Interviewer: The target is an SHS2 domain-containing protein from Synergistales: MAWRLLEHTADAGFEAEADTLAEVFLDAAEAFLFLAAGLTPGDFPGSGEKSELFLSSPDGEELAVSWLNELLFLAETRSVFFLPVKVTVSLSPPAIAASGRTVPLNGRVLSVKAATYGGLVLRTSPRPFLRMILDL

The starting nanobody, numbered sequentially along its chain, is: QVQLQESGGGLVQAGGSLRLSCAASGSTFSRLSMGWYRQAPGKQRELVAHSTSEGYPLYADSVKGRFTISRDNAKNTVYLQMNSLKPEDTAVYYCNADDVYGDDDDDDYWGQGTQVTVSS

Computed backbone of the complex, before any changes:
């Protein structure tokens, strides 16, 4: 597992580190879904409608925040979780394309209000890395 | 099943241009997100350019401003226009596709690759 929960904070958060930035963004979505709704990879084996997302932002830090806030937005406004399977990320200019599946919330309550800039770290070297604090 | 056929690779002098083509079959082309990756000897395969199924492009930093990805839906083909080529661009270039709206749960589809060699 390439992400872990942060400890010793009043707010919830995670760190993700991987060989590629795309893997870090995929891991970040997984961590977010776990924190927001207690979801794990095994909860939705091969189910849900296939879907694609695209986002762009002025910088990489804003892209990371916007990525997770888009997942939250879909849950709040369309009552679906977007479960990414493949992610492509660029930082020049910052953009993300993702494909995956949407599954219904089925009455689940979200524990997260927002992804935030608080304590945010995004690095591409020596290994791609993201730390983020979520607002509960 | 998506099948991908690359073409257009070859030898070119630094500063020159090439256009790679990747013809796709076996699925509705408008449902494919497609891209180009490259691998130099001893290095990991890396993103070069990606096009969403709707045509939004993304580029690696190393090729920004020099390479352009485009789609021709009438020919079921994605292109990579490579300008201002550098010796560092020497690699095998692979076409990649994902059927983002299909029923399949299959992994990404890949072509066999085409060699691009840029001489100094």
């Amino acid at each position: 597992m390439a992400w872990r929960l942060l400890e010793h904070t009043a707010d919830a958060g995670f760190e993700a580190e991987a060989d590629t930035l795309a893997e870090v963004f995929l891991d970040a979505a997984e961590a977010f879904l776990f924190l927001a709704a207690g979801l794990t990879p095994g909860d939705f084996p091969g189910s849900g409608e296939k879907s694609e997302l695209f986002l762009s932002s002025p910088d990489g830090e804003e892209l990371a925040v916007s990525w997770l806030n888009e997942l939250l937005f879909l849950a709040e406004t369309r009552s679906v979780f977007f479960l990414p399977v493949k992610v492509t990320v660029s930082l020049s200019p910052p953009a993300i394309a993702a494909s995956g599946r949407t599954v219904p919330l089925n009455g689940r309550v979200l524990s997260v209000k927002a992804a935030t800039y608080g304590g945010l770290v995004l690095r591409t070297s020596p290994r791609p890395f993201l730390r983020m604090i979520l607002d509960l | 099943q998506v099948q991908l056929q690359e073409s257009g690779g070859g030898l070119v002098q630094a500063g020159g241009s090439l256009r790679l083509s990747c013809a796709a079959s076996g699925s509705t082309f408008s449902r494919l997100s497609m891209g180009w990756y490259r691998q130099a000897p001893g290095k990991q395969r890396e993103l070069v350019a990606h096009s969403t199924s709707e045509g939004y492009p993304l580029y690696a930093d190393s090729v920004k401003g020099r390479f352009t990805i485009s789609r021709d839906n009438a020919k079921n083909t994605v292109y990579l226009q490579m300008n201002s080529l550098k010796p560092e661009d020497t690699a095998v270039y692979y076409c990649n596709a994902d059927d983002v709206y299909g029923d399949d749960d299959d992994d990404d589809y890949w072509g066999q690759g085409t060699q691009v060699t840029v001489s100094s």

Designer: All structures and binding effects here come from prediction, not laboratory measurement.

Interviewer: What impact does T52I+Y101M have on binding strength?

Designer: Predicted strength falls sharply. The binder's Thr52 rests against target Glu52 and Phe54, while its Tyr101 grazes target Lys50, Ser51 and Glu52. The new design cannot be placed reliably, so neither swap can be singled out.

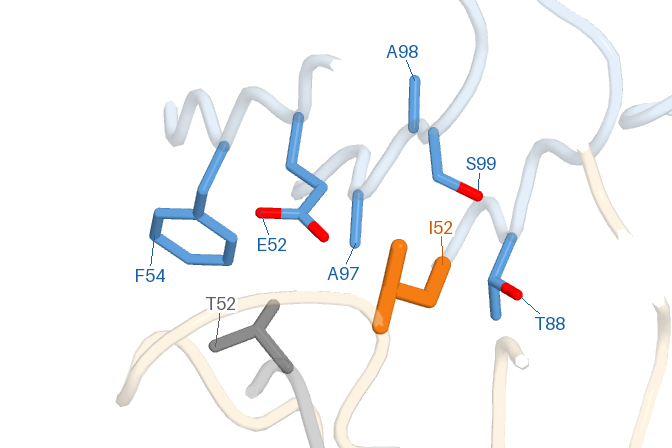
T52I is shown near target Glu52, Phe54 and Ala97, with the old side chain gray, the new one orange and target residues blue. Only one of the repeated predictions is pictured each time, with dashes for its possible hydrogen bonds; the description keeps to bonds found in a majority of the models.

Interviewer: Would Y56D+Y101G help or hurt the interaction?

Designer: Hurt, badly, in the prediction. Binder Tyr56 starts against target Phe54, and no dependable arrangement emerges afterward. Removing both aromatic rings may cost contact surface, and glycine may loosen the CDR3 loop.

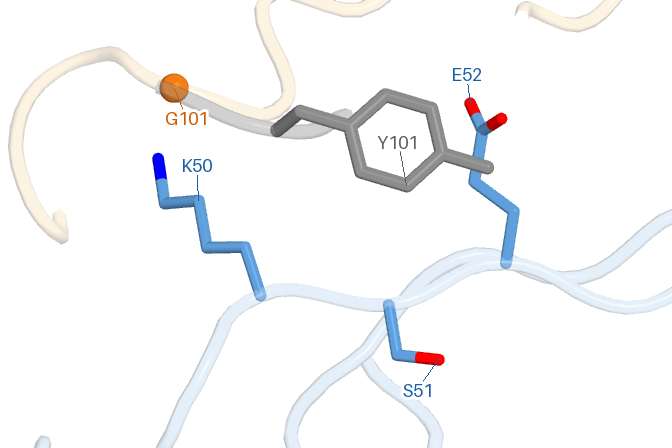
Y101G is shown with target Lys50, Ser51 and Glu52.

Interviewer: With S53N+D105E, would binding suffer?

Designer: Yes, it is expected to suffer greatly. Binder Ser53 hydrogen-bonds to target Glu52 through backbone and side chain, and binder Asp105 forms a salt bridge with target Arg101. Longer replacements might misalign these bonds, but their placement is uncertain.

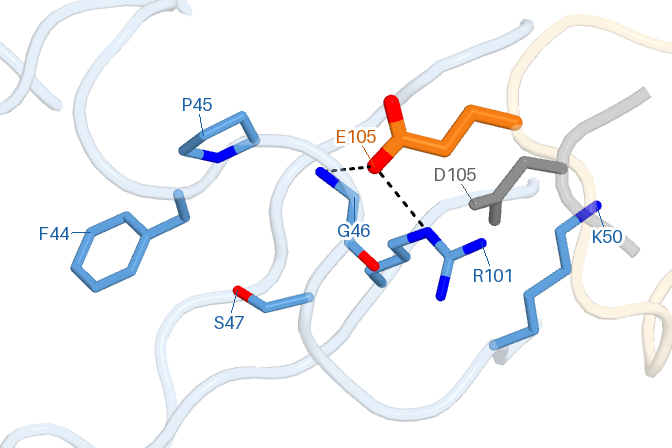
D105E is shown with target residues including Lys50 and Arg101.

Interviewer: How does T52H+G102K affect binding strength?

Designer: Computed strength drops steeply, leaving no trustworthy bound structure. Histidine may be too bulky where threonine meets target Glu52 and Phe54. The other swap puts a positive charge where glycine skims the target's positive Lys50.

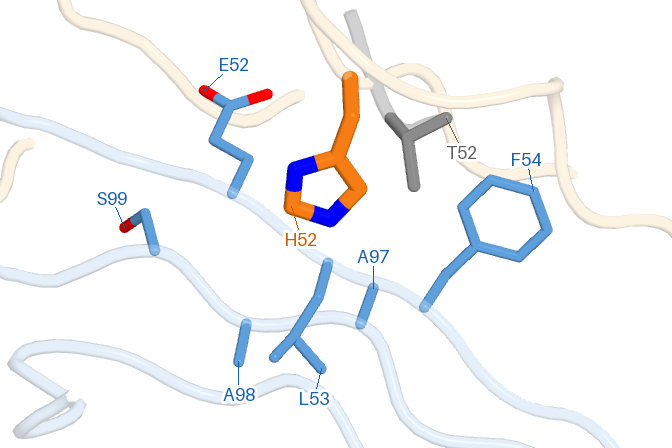
T52H is shown among target Glu52, Phe54 and their neighbours.

Interviewer: Does S33N+E54D help or hurt?

Designer: It hurts predicted binding severely. Binder Ser33 and Glu54 only brush target Glu52, and the altered design has no reliable placement. Such faint contacts don't explain the loss.

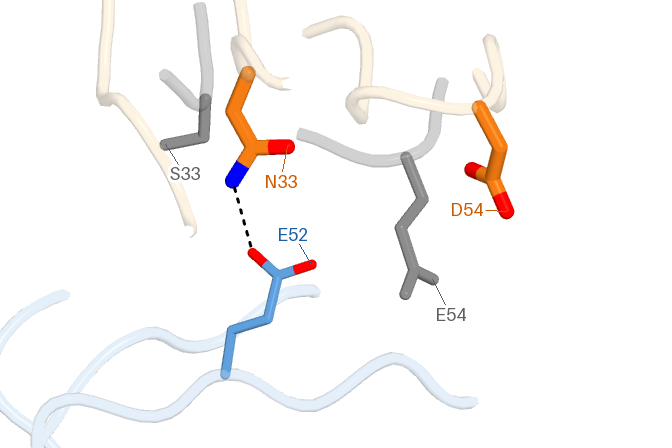
S33N+E54D is shown with target Glu52.

Interviewer: Would binding suffer under S53R+D103T?

Designer: Yes, heavily, as modelled, with no convincing complex. Arginine probably cannot reproduce serine's close hydrogen bonding to target Glu52, despite its complementary charge. Binder Asp103 has only marginal contact with target Arg101, but losing its charge could also matter.

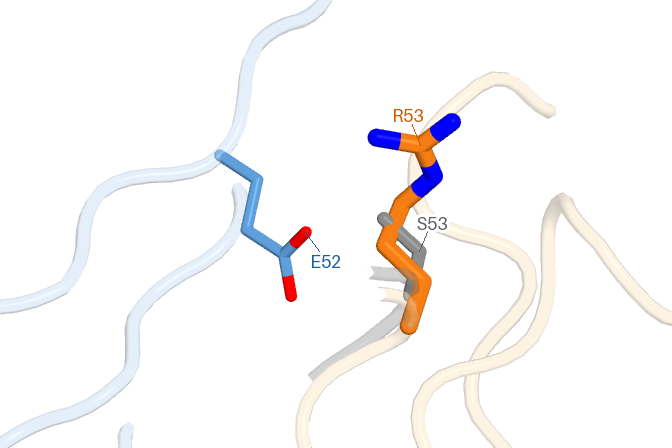
S53R is shown beside target Glu52.

Interviewer: What is the effect of Y56L+D104E?

Designer: Predicted binding weakens, so the starting design remains the baseline. Leucine still lies against target Phe54, and binder residue 104 keeps its backbone hydrogen bond to target Lys50. With the same partners, the cause is unclear.

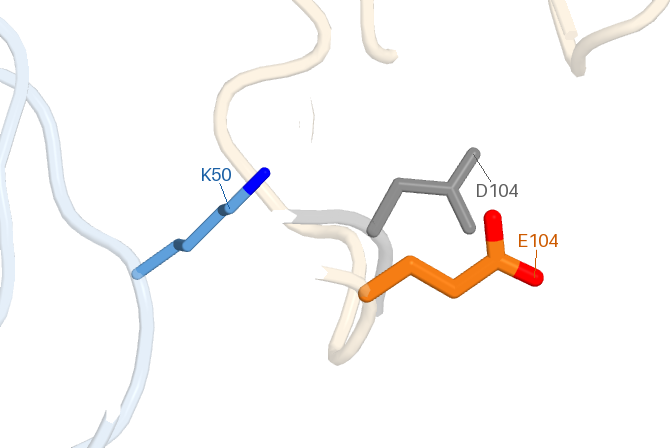
D104E is shown beside target Lys50.

Interviewer: Would L58I+D108E help or hurt?

Designer: Help, by prediction, and this becomes the baseline. Like leucine, binder Ile58 contacts target Phe54, Ser90, Ala95 and Ile96, but it trades Val89 for Thr88 and Ala97. Branching nearer the backbone may suit these strands. Binder Glu108 retains the salt bridge to target Lys86 with a longer reach, so either swap could be responsible.

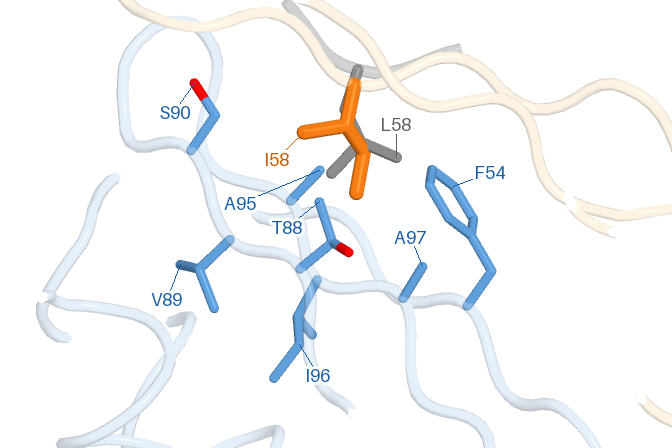
L58I is shown with target residues including Phe54, Thr88, Val89 and Ala97.

Interviewer: If Y56E+P57T is added, does binding suffer?

Designer: No, modelled binding improves, and both swaps join the baseline. Glutamate leans on target Phe54 as tyrosine does, while binder position 57 stays at that ring's fringe. Elsewhere, binder Ser33 gains a hydrogen bond to target Glu52, and binder Asp105 loses its bridge to target Arg101. Replacing proline might let CDR2 settle differently, though neither swap is tested alone.

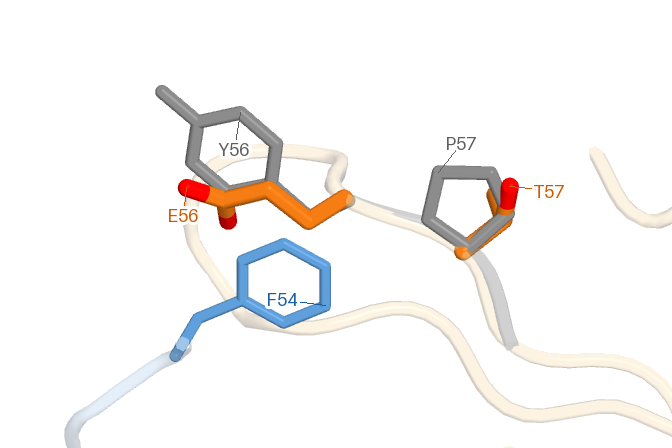
Y56E+P57T is shown with target Phe54.

Interviewer: What does E54Q+N96Y do to binding strength?

Designer: Predicted strength is about the same, so the baseline stays. Binder position 54 still just grazes target Glu52, while Tyr96 exchanges asparagine's hydrogen bond to target Lys86 for a glancing contact. Binder Ser33 loses its bond to target Glu52, but a new salt bridge from binder Asp106 to target Arg101 may compensate.

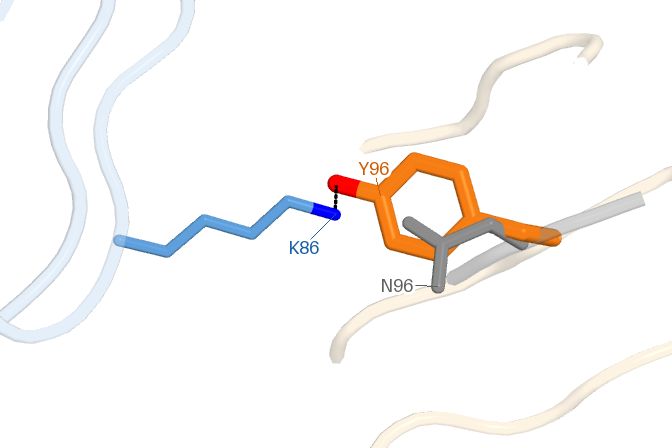
N96Y is shown beside target Lys86.

Interviewer: Is E56F+G102R a help or a hindrance?

Designer: A hindrance, according to the prediction. Phenylalanine keeps glutamate's contact with target Phe54, and arginine, like glycine, hardly reaches target Lys50. These contacts don't explain it, though a less negative binder may be less suited to the site's lysines and arginine.

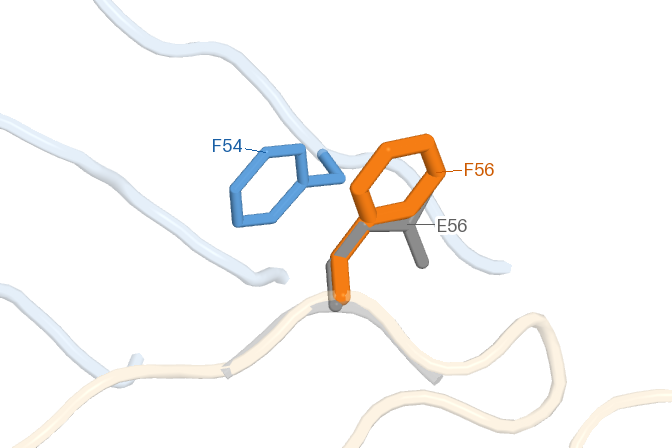
E56F is shown beside target Phe54.

Interviewer: Would binding suffer with N96E+E108K?

Designer: Yes, the computed loss is large. Binder position 96 turns its hydrogen bond with target Lys86 into a salt bridge, but position 108 loses its own bridge and leaves a lysine against that lysine. Repulsion plausibly outweighs the new pairing. Binder Asp99 also loses its backbone bond to target Lys50.

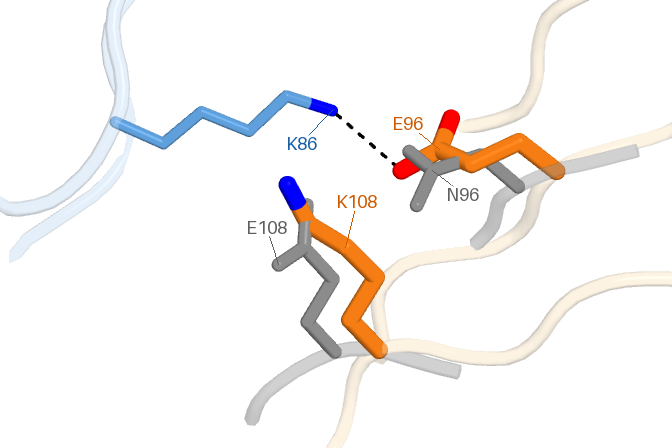
N96E+E108K is shown around target Lys86.

Interviewer: How does binding strength respond to I58S+D99L?

Designer: It is predicted to plunge, with no credible placement. Serine is probably too small and polar to cover isoleucine's patch around target Phe54 and Ile96. Binder Asp99 bonds to target Lys50 through backbone, which leucine could in principle preserve, but the negative charge disappears.

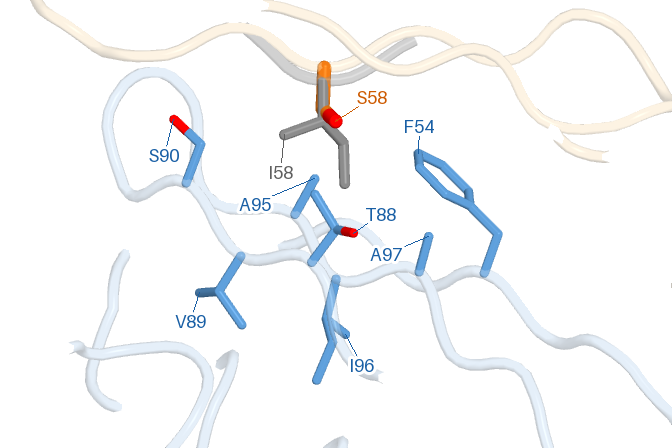
I58S is laid onto the baseline's pose, with target residues including Phe54, Ala95 and Ile96.

Interviewer: Would T52S+G102R help or hurt?

Designer: Hurt, and greatly, as modelled. Lacking threonine's methyl group, binder Ser52 loses target Phe54 and scarcely meets Glu52. Binder Ser33 loses its bond to target Glu52, and binder Lys64 no longer rests on target Ser92. Binder position 102 remains peripheral to target Lys50. The earlier design containing G102R loses less, which points toward T52S without isolating it.

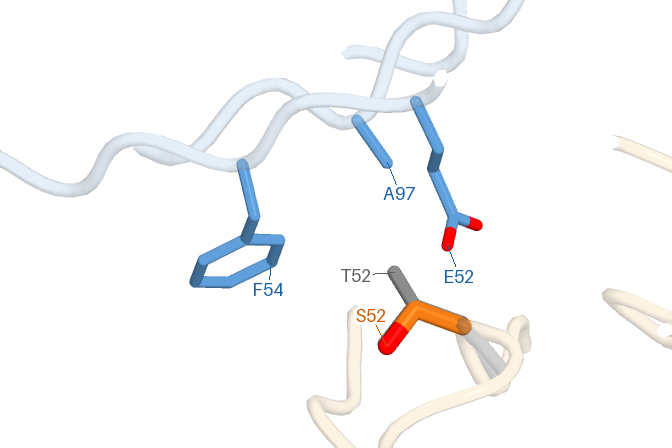
T52S is shown with target Glu52, Phe54 and Ala97.

Interviewer: If I58M+D107S is made, does binding suffer?

Designer: Yes, predicted binding is far weaker. Methionine keeps isoleucine's partners and adds target Val89, but serine gives up aspartate's salt bridges to target Lys50 and Arg101. Binder Lys64 also loses its packing against target Ser92, and binder Val100 its backbone pairing with target Ser51. The missing charge is a plausible cause, though methionine could also shift the fit.

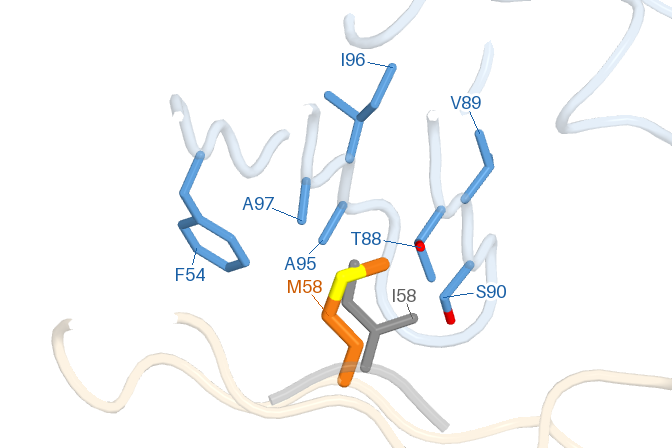
I58M is shown with target residues including Phe54, Val89 and Ile96.

Interviewer: Which design comes out best overall?

Designer: The one carrying Y56E+P57T+L58I+D108E. It is predicted to bind far better than the start, with moderate confidence in its interface: QVQLQESGGGLVQAGGSLRLSCAASGSTFSRLSMGWYRQAPGKQRELVAHSTSEGETIYADSVKGRFTISRDNAKNTVYLQMNSLKPEDTAVYYCNADDVYGDDDDDEYWGQGTQVTVSS

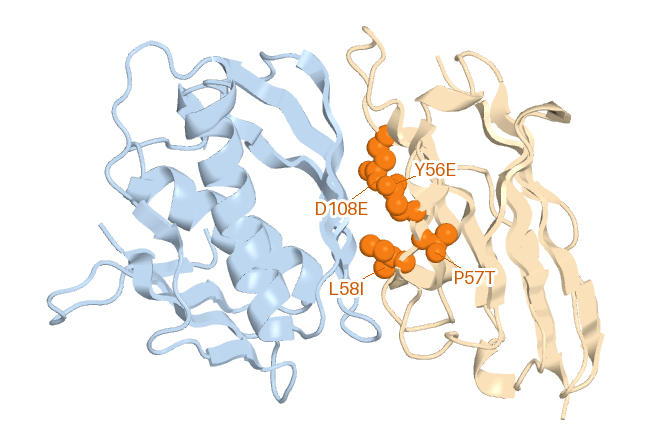
The final complex is shown with the target pale blue, the binder pale orange and the Y56E+P57T+L58I+D108E side chains as orange spheres.

Interviewer: What does this target want from a binder?

Designer: The predictions favor compact, branched side chains against the strands around target Phe54: isoleucine at binder position 58 and threonine at 52, accompanied by Glu56 and Thr57. They also favor small hydrogen-bonding residues, binder Ser33 and Ser53, facing target Glu52.

In CDR3 they favor acids, with binder Asp98 and Glu108 meeting target Lys86, and binder Asp107 meeting target Lys50 and Arg101. Backbone bonds from binder Asp99 and Val100 hold that loop along target Lys50 and Ser51.

Because the swaps come in pairs, individual lessons are inferences. Still, the predictions argue against resizing binder position 52, enlarging 53, putting a small polar residue at 58, or removing acids and adding positive charges near the target's lysines.